Target, a DUF2987 domain-containing protein from Luteibacter (possibly a single domain of it): MPSARLLPLVCLIGCGSTAAADYRDMALAPICAGIAKSRPADPEHIFHPRLVAKPRGGPIPADLTMELHQPDGRTSPVVLDADHTFDPRCEVAGMPESTIRINYPKSRLDFDMTFPARVPPGTSMSYATLAESVPVMMEAIRLQAGLLRIFAPKVRGLKLIFPGPGQTATIDGPDGRKTYAADPRGVAVVPWKPEWEKARVTLSTPLKGLTPDLR

Starting design, a 91-residue minibinder: DELAEAIFDIVYNYGRSGIDENIQMQSLRNLVDIIEDEEEVKKIKSILRAAIKKYKDSPDPNLREAAEEVRELLKRLIRRARRRGDDDDDD

Structure prediction before any mutation:
Amino acid sequence: MPSARLLPLVCLIGCGSTAAADYRDMALAPICAGIAKSRPADPEHIFHPRLVAKPRGGPIPADLTMELHQPDGRTSPVVLDADHTFDPRCEVAGMPESTIRINYPKSRLDFDMTFPARVPPGTSMSYATLAESVPVMMEAIRLQAGLLRIFAPKVRGLKLIFPGPGQTATIDGPDGRKTYAADPRGVAVVPWKPEWEKARVTLSTPLKGLTPDLR
Amino acid sequence: DELAEAIFDIVYNYGRSGIDENIQMQSLRNLVDIIEDEEEVKKIKSILRAAIKKYKDSPDPNLREAAEEVRELLKRLIRRARRRGDDDDDD
């Protein structure tokens, strides 16, 4: 008796989807662990760690999606700010155990950590005030690098972020007057020099942002 | 052995997050670019080879990609040793 029951139902089932997931999962646990490891260096929360999206060529894709997947199964969108950053919110319960699913692979869209620092107000201050974040970042780096600390990135100075190009920072100190001009993106780089502690800093306009310059 | 574990953890955490400017991963890259002592270079080569072996066949595609990044570090370390004329165990 031929087994009509053996007929090609199995073959039809075998024609499955060939679609491969192009998603990338980014675990927050290593990111949050790194922030926590460096926390003792920054008890005043001078730094506000953020992640920044860096496309490999061209602009941020218009169809980018980022979904937060919490361990309890909840999902929610992650939206980049205008500067292409977001806060991983590591202090929120459940966030370190979460993943972010991104519809682009690492070969197309990368992410880096940034460490925006508290911005001192006004346009006149001491260099110590301007550079208060540097000793804090140096210690945070040592804590995070652990056994490899002698090979860790060095803090070379500060990136001063102005509202626009053509702005300046002038430092009047033991090496005379030094002027640092913002590039077309509004960024001026000031070196780290602890001997400038009492130097007078004059800014042409208040800063929009401030971050240590590493390497 | 303690250094090996540290490097394995750096690669694992790098693979899981994919954050390129991670302080620990950048420190590993700097080590590869700076180390010149022949015995320390041999030790680091051995550790990087072990890390590649540990992760290259992982079911996690992110860890396989991290293993490929470590392979590029290993290649760079080998090239630097050859430019110094140090040895032939790069084969």

The binder's first two helices and their connecting loop cover most of the site. The loop lies against the target strand running from Asp110 to Met113, near the target's Arg24 and Lys106. Helix 1 reaches the target's Ala27, Pro30 and Ile31, while helix 2 crosses a largely nonpolar patch that includes Ile141, Leu148, Phe151 and Pro153. The structures and binding effects here are all a prediction model's estimates, and none has been measured.

## Round 1: L31M

The binder's Leu31, in helix 2, rests against the target's Phe151. Replacing it with methionine is predicted to be beneficial, and this becomes the working design. Met31 keeps the Phe151 contact, and the binder's Leu28 now reaches the target's Leu148. A flexible, unbranched side chain may let the helix settle more comfortably on this patch.

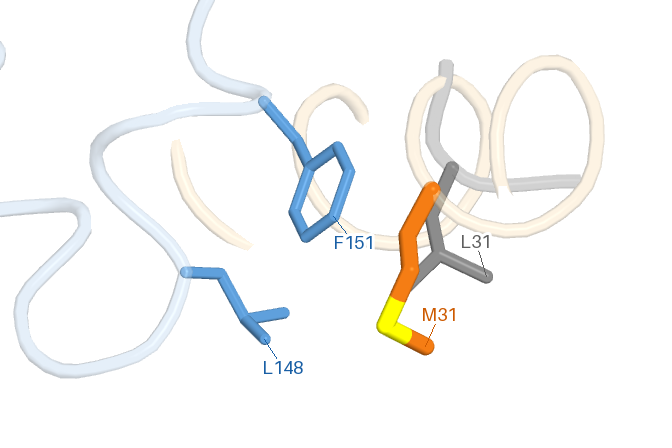
L31M beside the target's Leu148 and Phe151, with the old side chain gray, the new one orange and target residues blue. Here and below, any dashes link polar atoms that lie close in one sampled model; the text counts only contacts that most of the models share.

## Round 2: M31F and N62V

The binder's Met31 touches the target's Phe151, and its Asn62, in helix 4, hydrogen-bonds to the backbone of the target's Asp25. With both mutated, computed binding goes down sharply, so the pair is dropped. Phe31 still meets Phe151, but Val62 has no stable target contact. Valine's side chain cannot hydrogen-bond, and a rigid ring may fit poorly at 31; either could be responsible.

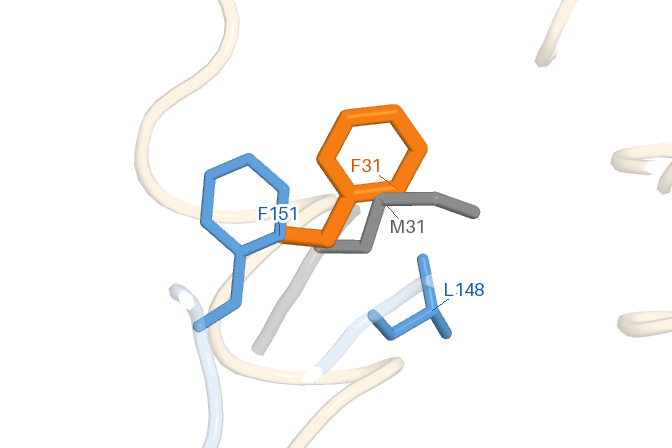
M31F with the target's Leu148 and Phe151.

## Round 3: I23V and L28N

Both mutations fall in helix 2, where Ile23 nestles among the target's Ile141, Gln144, Ala145 and Pro153, and Leu28 touches its Leu148. The variant ranks far worse and is discarded. The model cannot place it reliably, so no new contacts can be described. Shortening one side chain and making the other polar plausibly removes too much hydrophobic surface.

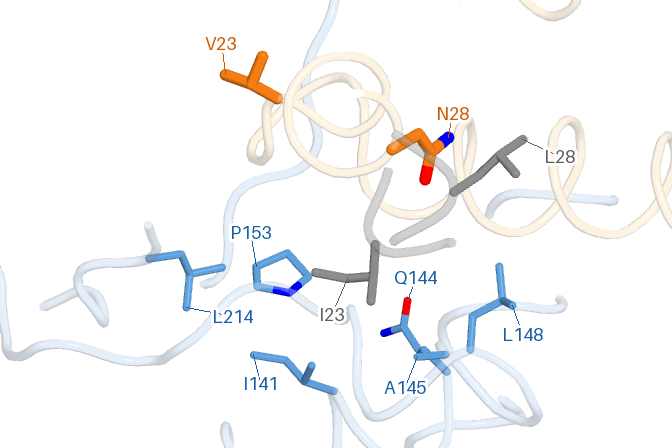
I23V and L28N overlaid on the working design's pose, near the target's Ile141, Gln144, Ala145, Leu148 and Pro153.

## Round 4: E21Q and L28F

The loop's Glu21 lies against the target's Asp112 and makes a backbone hydrogen bond to it, despite their like charges. The binder's Leu28 contacts the target's Leu148. Together the mutations are predicted to be neutral, and neither is kept. Gln21 preserves the contacts without the repulsion, while Phe28 only grazes Leu148. A gain and a loss may cancel, or both may be unimportant.

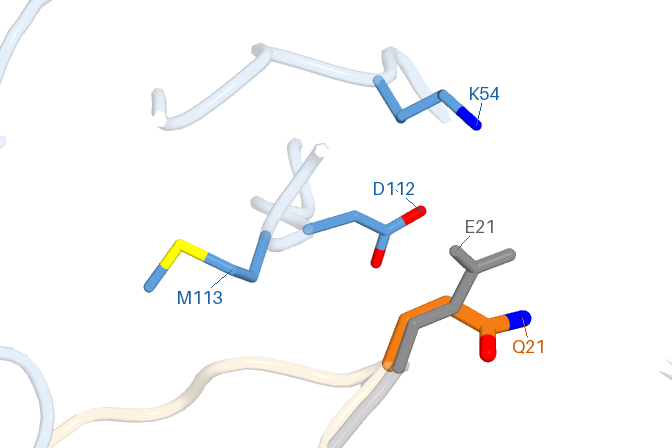
E21Q with the target's Lys54, Asp112 and Met113.

## Round 5: I19L and Q26R

The loop's Ile19 sits among the target's Ile31, Leu51, Phe111, Asp112 and Met113, and Gln26 of helix 2 leans on the target's Pro153. This pair is expected to enhance affinity, and both mutations join Met31 in the working design.

Leu19 trades Leu51 and Met113 for the target's Met26 and gains a backbone hydrogen bond to its Lys106. Arg26 stays on Pro153 and also hydrogen-bonds to the backbone of the target's Arg215. Nearby, the binder's Tyr14 now hydrogen-bonds to Lys106, and its Asp20 forms a salt bridge with the target's Arg24. The loop appears to reseat, though the benefit could come from either mutation.

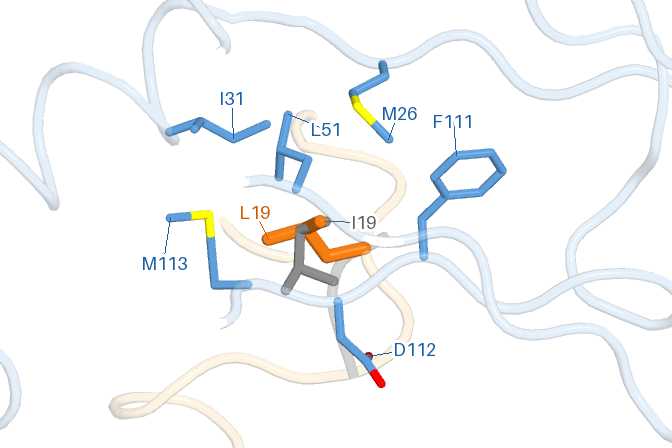
I19L among the target's Met26, Ile31, Leu51, Phe111, Asp112 and Met113.

## Round 6: L19R

Arginine replaces the binder's Leu19, which contacts the target's Met26, Ile31, Phe111 and Asp112. The change is computed to be unfavorable, so leucine stays. Arg19 retains only Ile31 and the backbone bond to the target's Lys106, and the neighboring Asp20 loses its salt bridge to the target's Arg24. This mostly greasy pocket probably suits leucine or isoleucine better than a long, charged side chain.

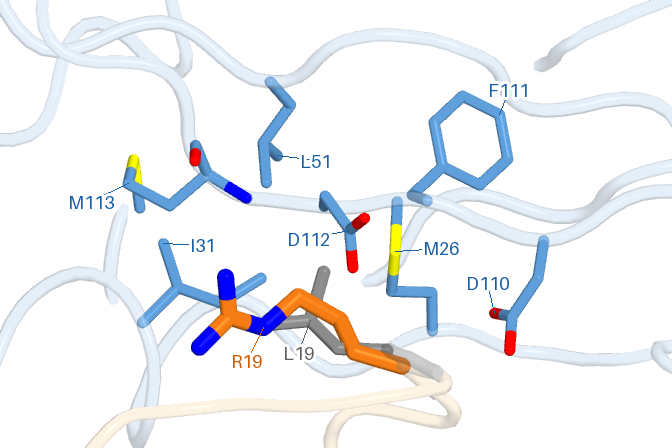
L19R with the target's Met26, Ile31, Phe111 and Asp112.

## Round 7: I10L

Ile10, in helix 1, lies against the target's Leu148. Leucine here leaves computed binding about the same and is not adopted. Leu10 merely brushes Leu148, and the binder's Leu28 loses touch with it, while its Ser17 picks up the target's Pro30. The exact branching at 10 seems to matter little.

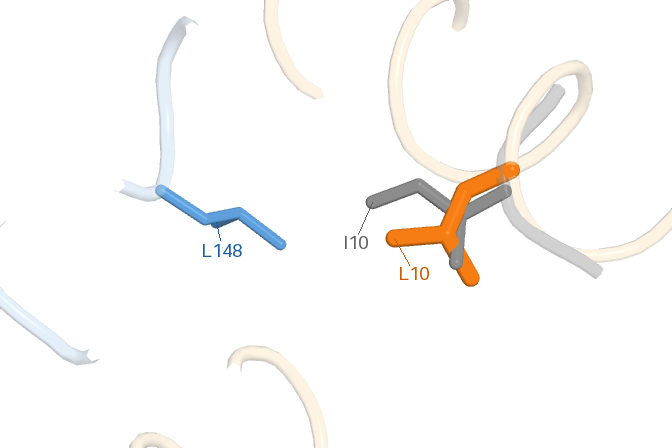
I10L beside the target's Leu148.

## Round 8: R16K and S27Y

The binder's Arg16 rests on the target's Ala27 and Pro30, with a backbone-to-backbone hydrogen bond to Ala27. Its Ser27 touches the target's Leu148. The double mutation is predicted to be strongly deleterious and is set aside.

Lys16 hardly reaches its former partners. Tyr27 spreads over the target's Ile141, Ala145, Leu148, Ala152 and Pro153 and hydrogen-bonds to the Ile141 backbone, but the binder's Ile23 loses Ile141 and its Tyr14 loses the target's Lys106. The ring may gain contacts by displacing its neighbors, although R16K could also contribute.

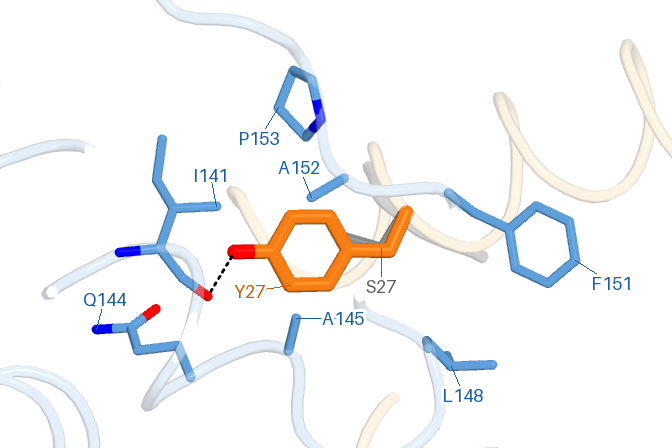
S27Y with the target's Ile141, Ala145, Leu148, Ala152 and Pro153.

## Round 9: S27L

Here the binder's Ser27, next to the target's Leu148, changes alone. Leucine is expected to reduce affinity greatly, and serine remains. Leu27 contacts the target's Ala145 and Ala152 instead, while helix 1 loses the links from Asn13, Tyr14 and Arg16 to the target's Pro30, Lys106 and Ala27, respectively. As with tyrosine, extra bulk here seems to lever the binder out of position.

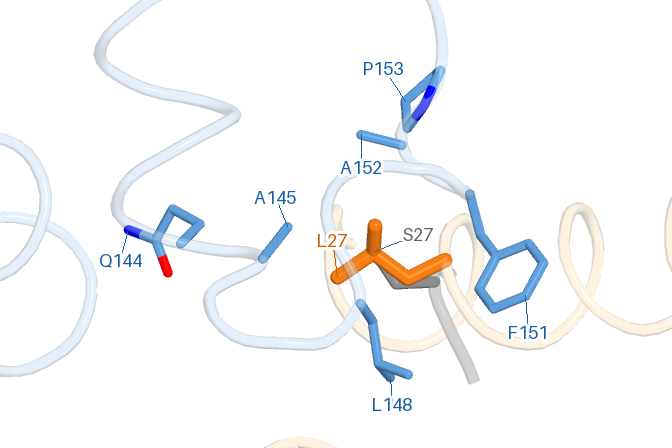
S27L near the target's Ala145, Leu148 and Ala152.

## Round 10: E21I

In the current working design, the loop's Glu21 only skims the target's Phe111 and Asp112. Isoleucine ranks worse and is not kept. Ile21 barely reaches the target's Met113, and the adjacent loop suffers: Leu19 loses its bond to the target's Lys106, and Asp20 loses the Arg24 salt bridge and a hydrogen bond to the Phe111 backbone. A beta-branched residue may distort a loop that tolerated glutamine.

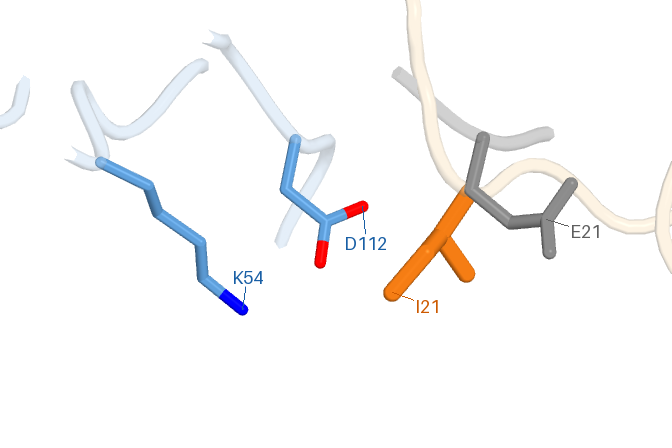
E21I with the target's Lys54 and Asp112.

## Round 11: G18E

The loop's Gly18 makes a backbone hydrogen bond to the target's Arg24. With glutamate, computed binding goes down, so glycine is retained. Glu18 does form a salt bridge with Arg24, but the binder's Glu2, Asn13 and Tyr14 lose the target's Leu147, Pro30 and Lys106, respectively. The turn may depend on glycine's backbone freedom.

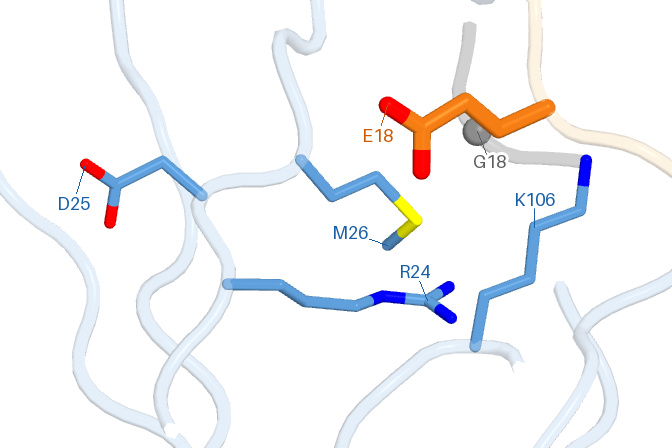
G18E with the target's Arg24, Asp25, Met26 and Lys106.

## Round 12: E21D and M31Q

The binder's Glu21 is in marginal contact with the target strand, and its Met31 lies on the target's Phe151. The combination ranks about level with the working design, which stays unchanged. Asp21 makes a backbone hydrogen bond to the target's Asp112, and Gln31 still touches Phe151. Glutamine resembles methionine in length and flexibility, so shape may matter more than hydrophobicity at 31, unless Asp21 masks a cost.

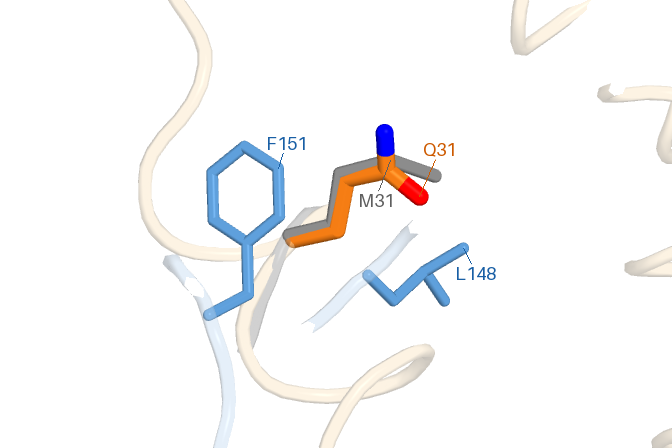
M31Q beside the target's Leu148 and Phe151.

## Round 13: N13K and E69M

Asn13 of helix 1 touches the target's Pro30, and Glu69 of helix 4 forms a salt bridge with the target's Lys106. The pair is computed to be unfavorable and is left behind. Lys13 keeps Pro30, though the binder's Arg16 loses it, and Met69 makes no lasting target contact. Losing the salt bridge is a plausible cause, but the lysine may share the blame.

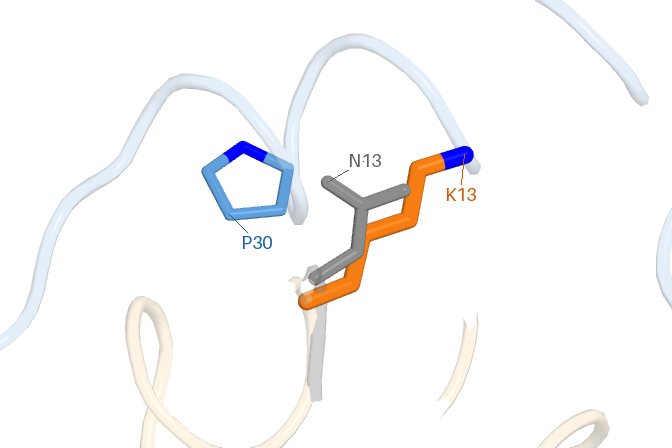
N13K beside the target's Pro30.

## Round 14: D20S

The loop's Asp20 forms salt bridges with the target's Arg24 and Arg56 and hydrogen-bonds to its Phe111 backbone, but sits close to the acidic Asp110 and Asp112. Serine is predicted to be neutral and is not carried forward. Ser20 preserves the Phe111 bonds and adds one to Asp110. Relief from repulsion may offset the lost salt bridges.

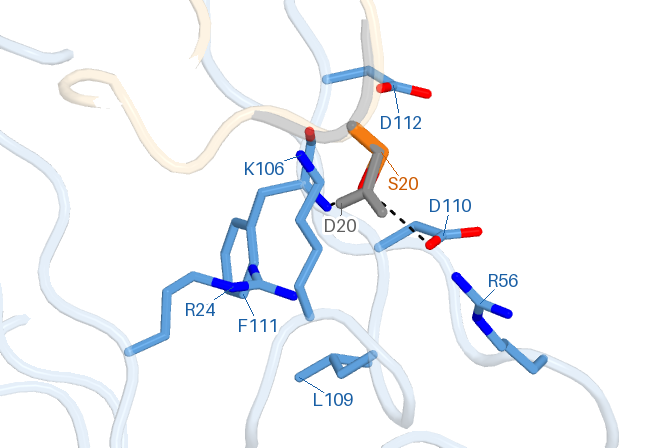
D20S with the target's Arg24, Arg56, Asp110, Phe111 and Asp112.

## Round 15: N13H and I35R

The binder's Asn13 contacts the target's Pro30, while its Ile35, just past helix 2, contacts the target's Phe151. Computed binding falls steeply when both change, and neither is kept. His13 scarcely touches Pro30, and the binder's Arg16 loses its hold on the target's Ala27. Arg35 still reaches Phe151. Helix 1 may be pushed off its seat, or the new charge may suit the nonpolar patch poorly.

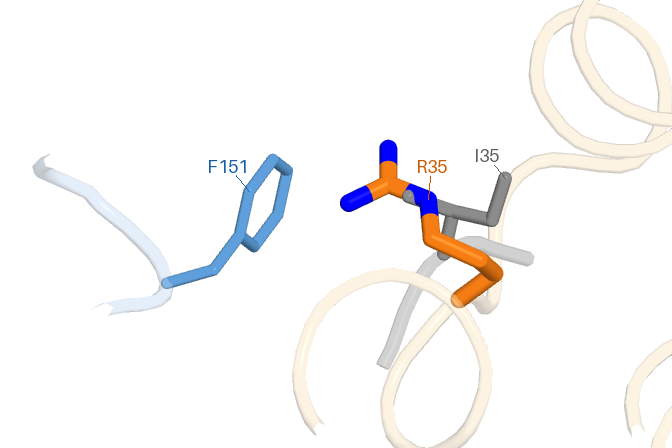
I35R beside the target's Phe151.

## Round 16: Y14P

Tyr14, in helix 1, hydrogen-bonds to the target's Lys106. Proline is predicted to be highly deleterious, so tyrosine stays. No dependable pose emerges for this variant. Proline lacks both the hydroxyl and the backbone NH that a helix relies on, so the damage may extend to the binder's fold.

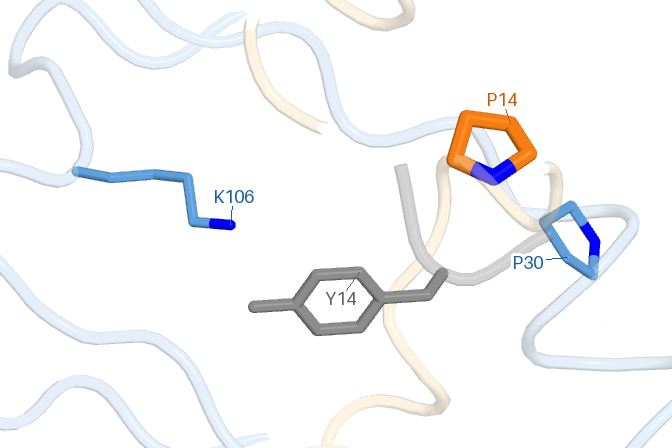
Y14P overlaid on the working design's pose, with the target's Pro30 and Lys106.

## What this target wants

The best design comes from round 5 and carries I19L, Q26R and L31M. It ranks better than the start, and its interface is predicted with confidence.

Final sequence: DELAEAIFDIVYNYGRSGLDENIQMRSLRNMVDIIEDEEEVKKIKSILRAAIKKYKDSPDPNLREAAEEVRELLKRLIRRARRRGDDDDDD

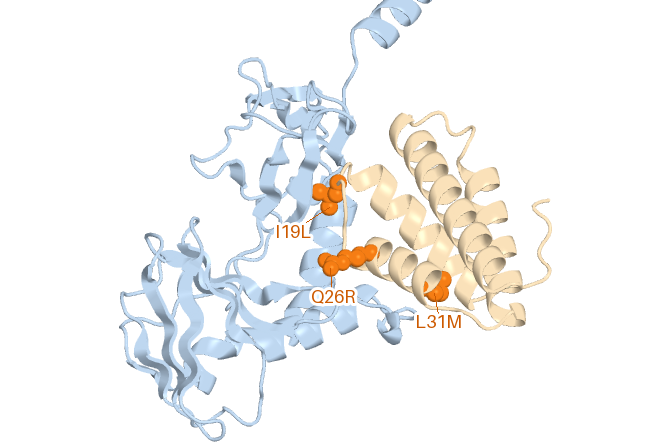
The final complex, with the target pale blue, the binder pale orange and the mutated side chains as orange spheres.

In the binder's loop, the predictions favor glycine at 18, an aliphatic residue at 19 for the pocket by the target's Met26, Ile31 and Phe111, and aspartate or serine at 20 to bond with the strand backbone. Polar residues appear acceptable at 21.

Along helix 2, they favor keeping Ile23 against the target's Ile141 and Pro153, a small residue at 27, a nonpolar one at 28, and flexible methionine at 31 beside Phe151. Arg26 adds a backbone contact with the target, though its benefit is never separated from that of Leu19. The binder's Tyr14, Arg16, Asn62 and Glu69 supply polar links that seem worth preserving, but the evidence comes from paired mutations or a proline.

The predictions argue against bulk at 27, arginine at 19, glutamate at 18, isoleucine at 21 and proline within helix 1. A new salt bridge or broader side-chain contact can accompany weaker computed binding here, so check that the loop and both helices keep their existing contacts.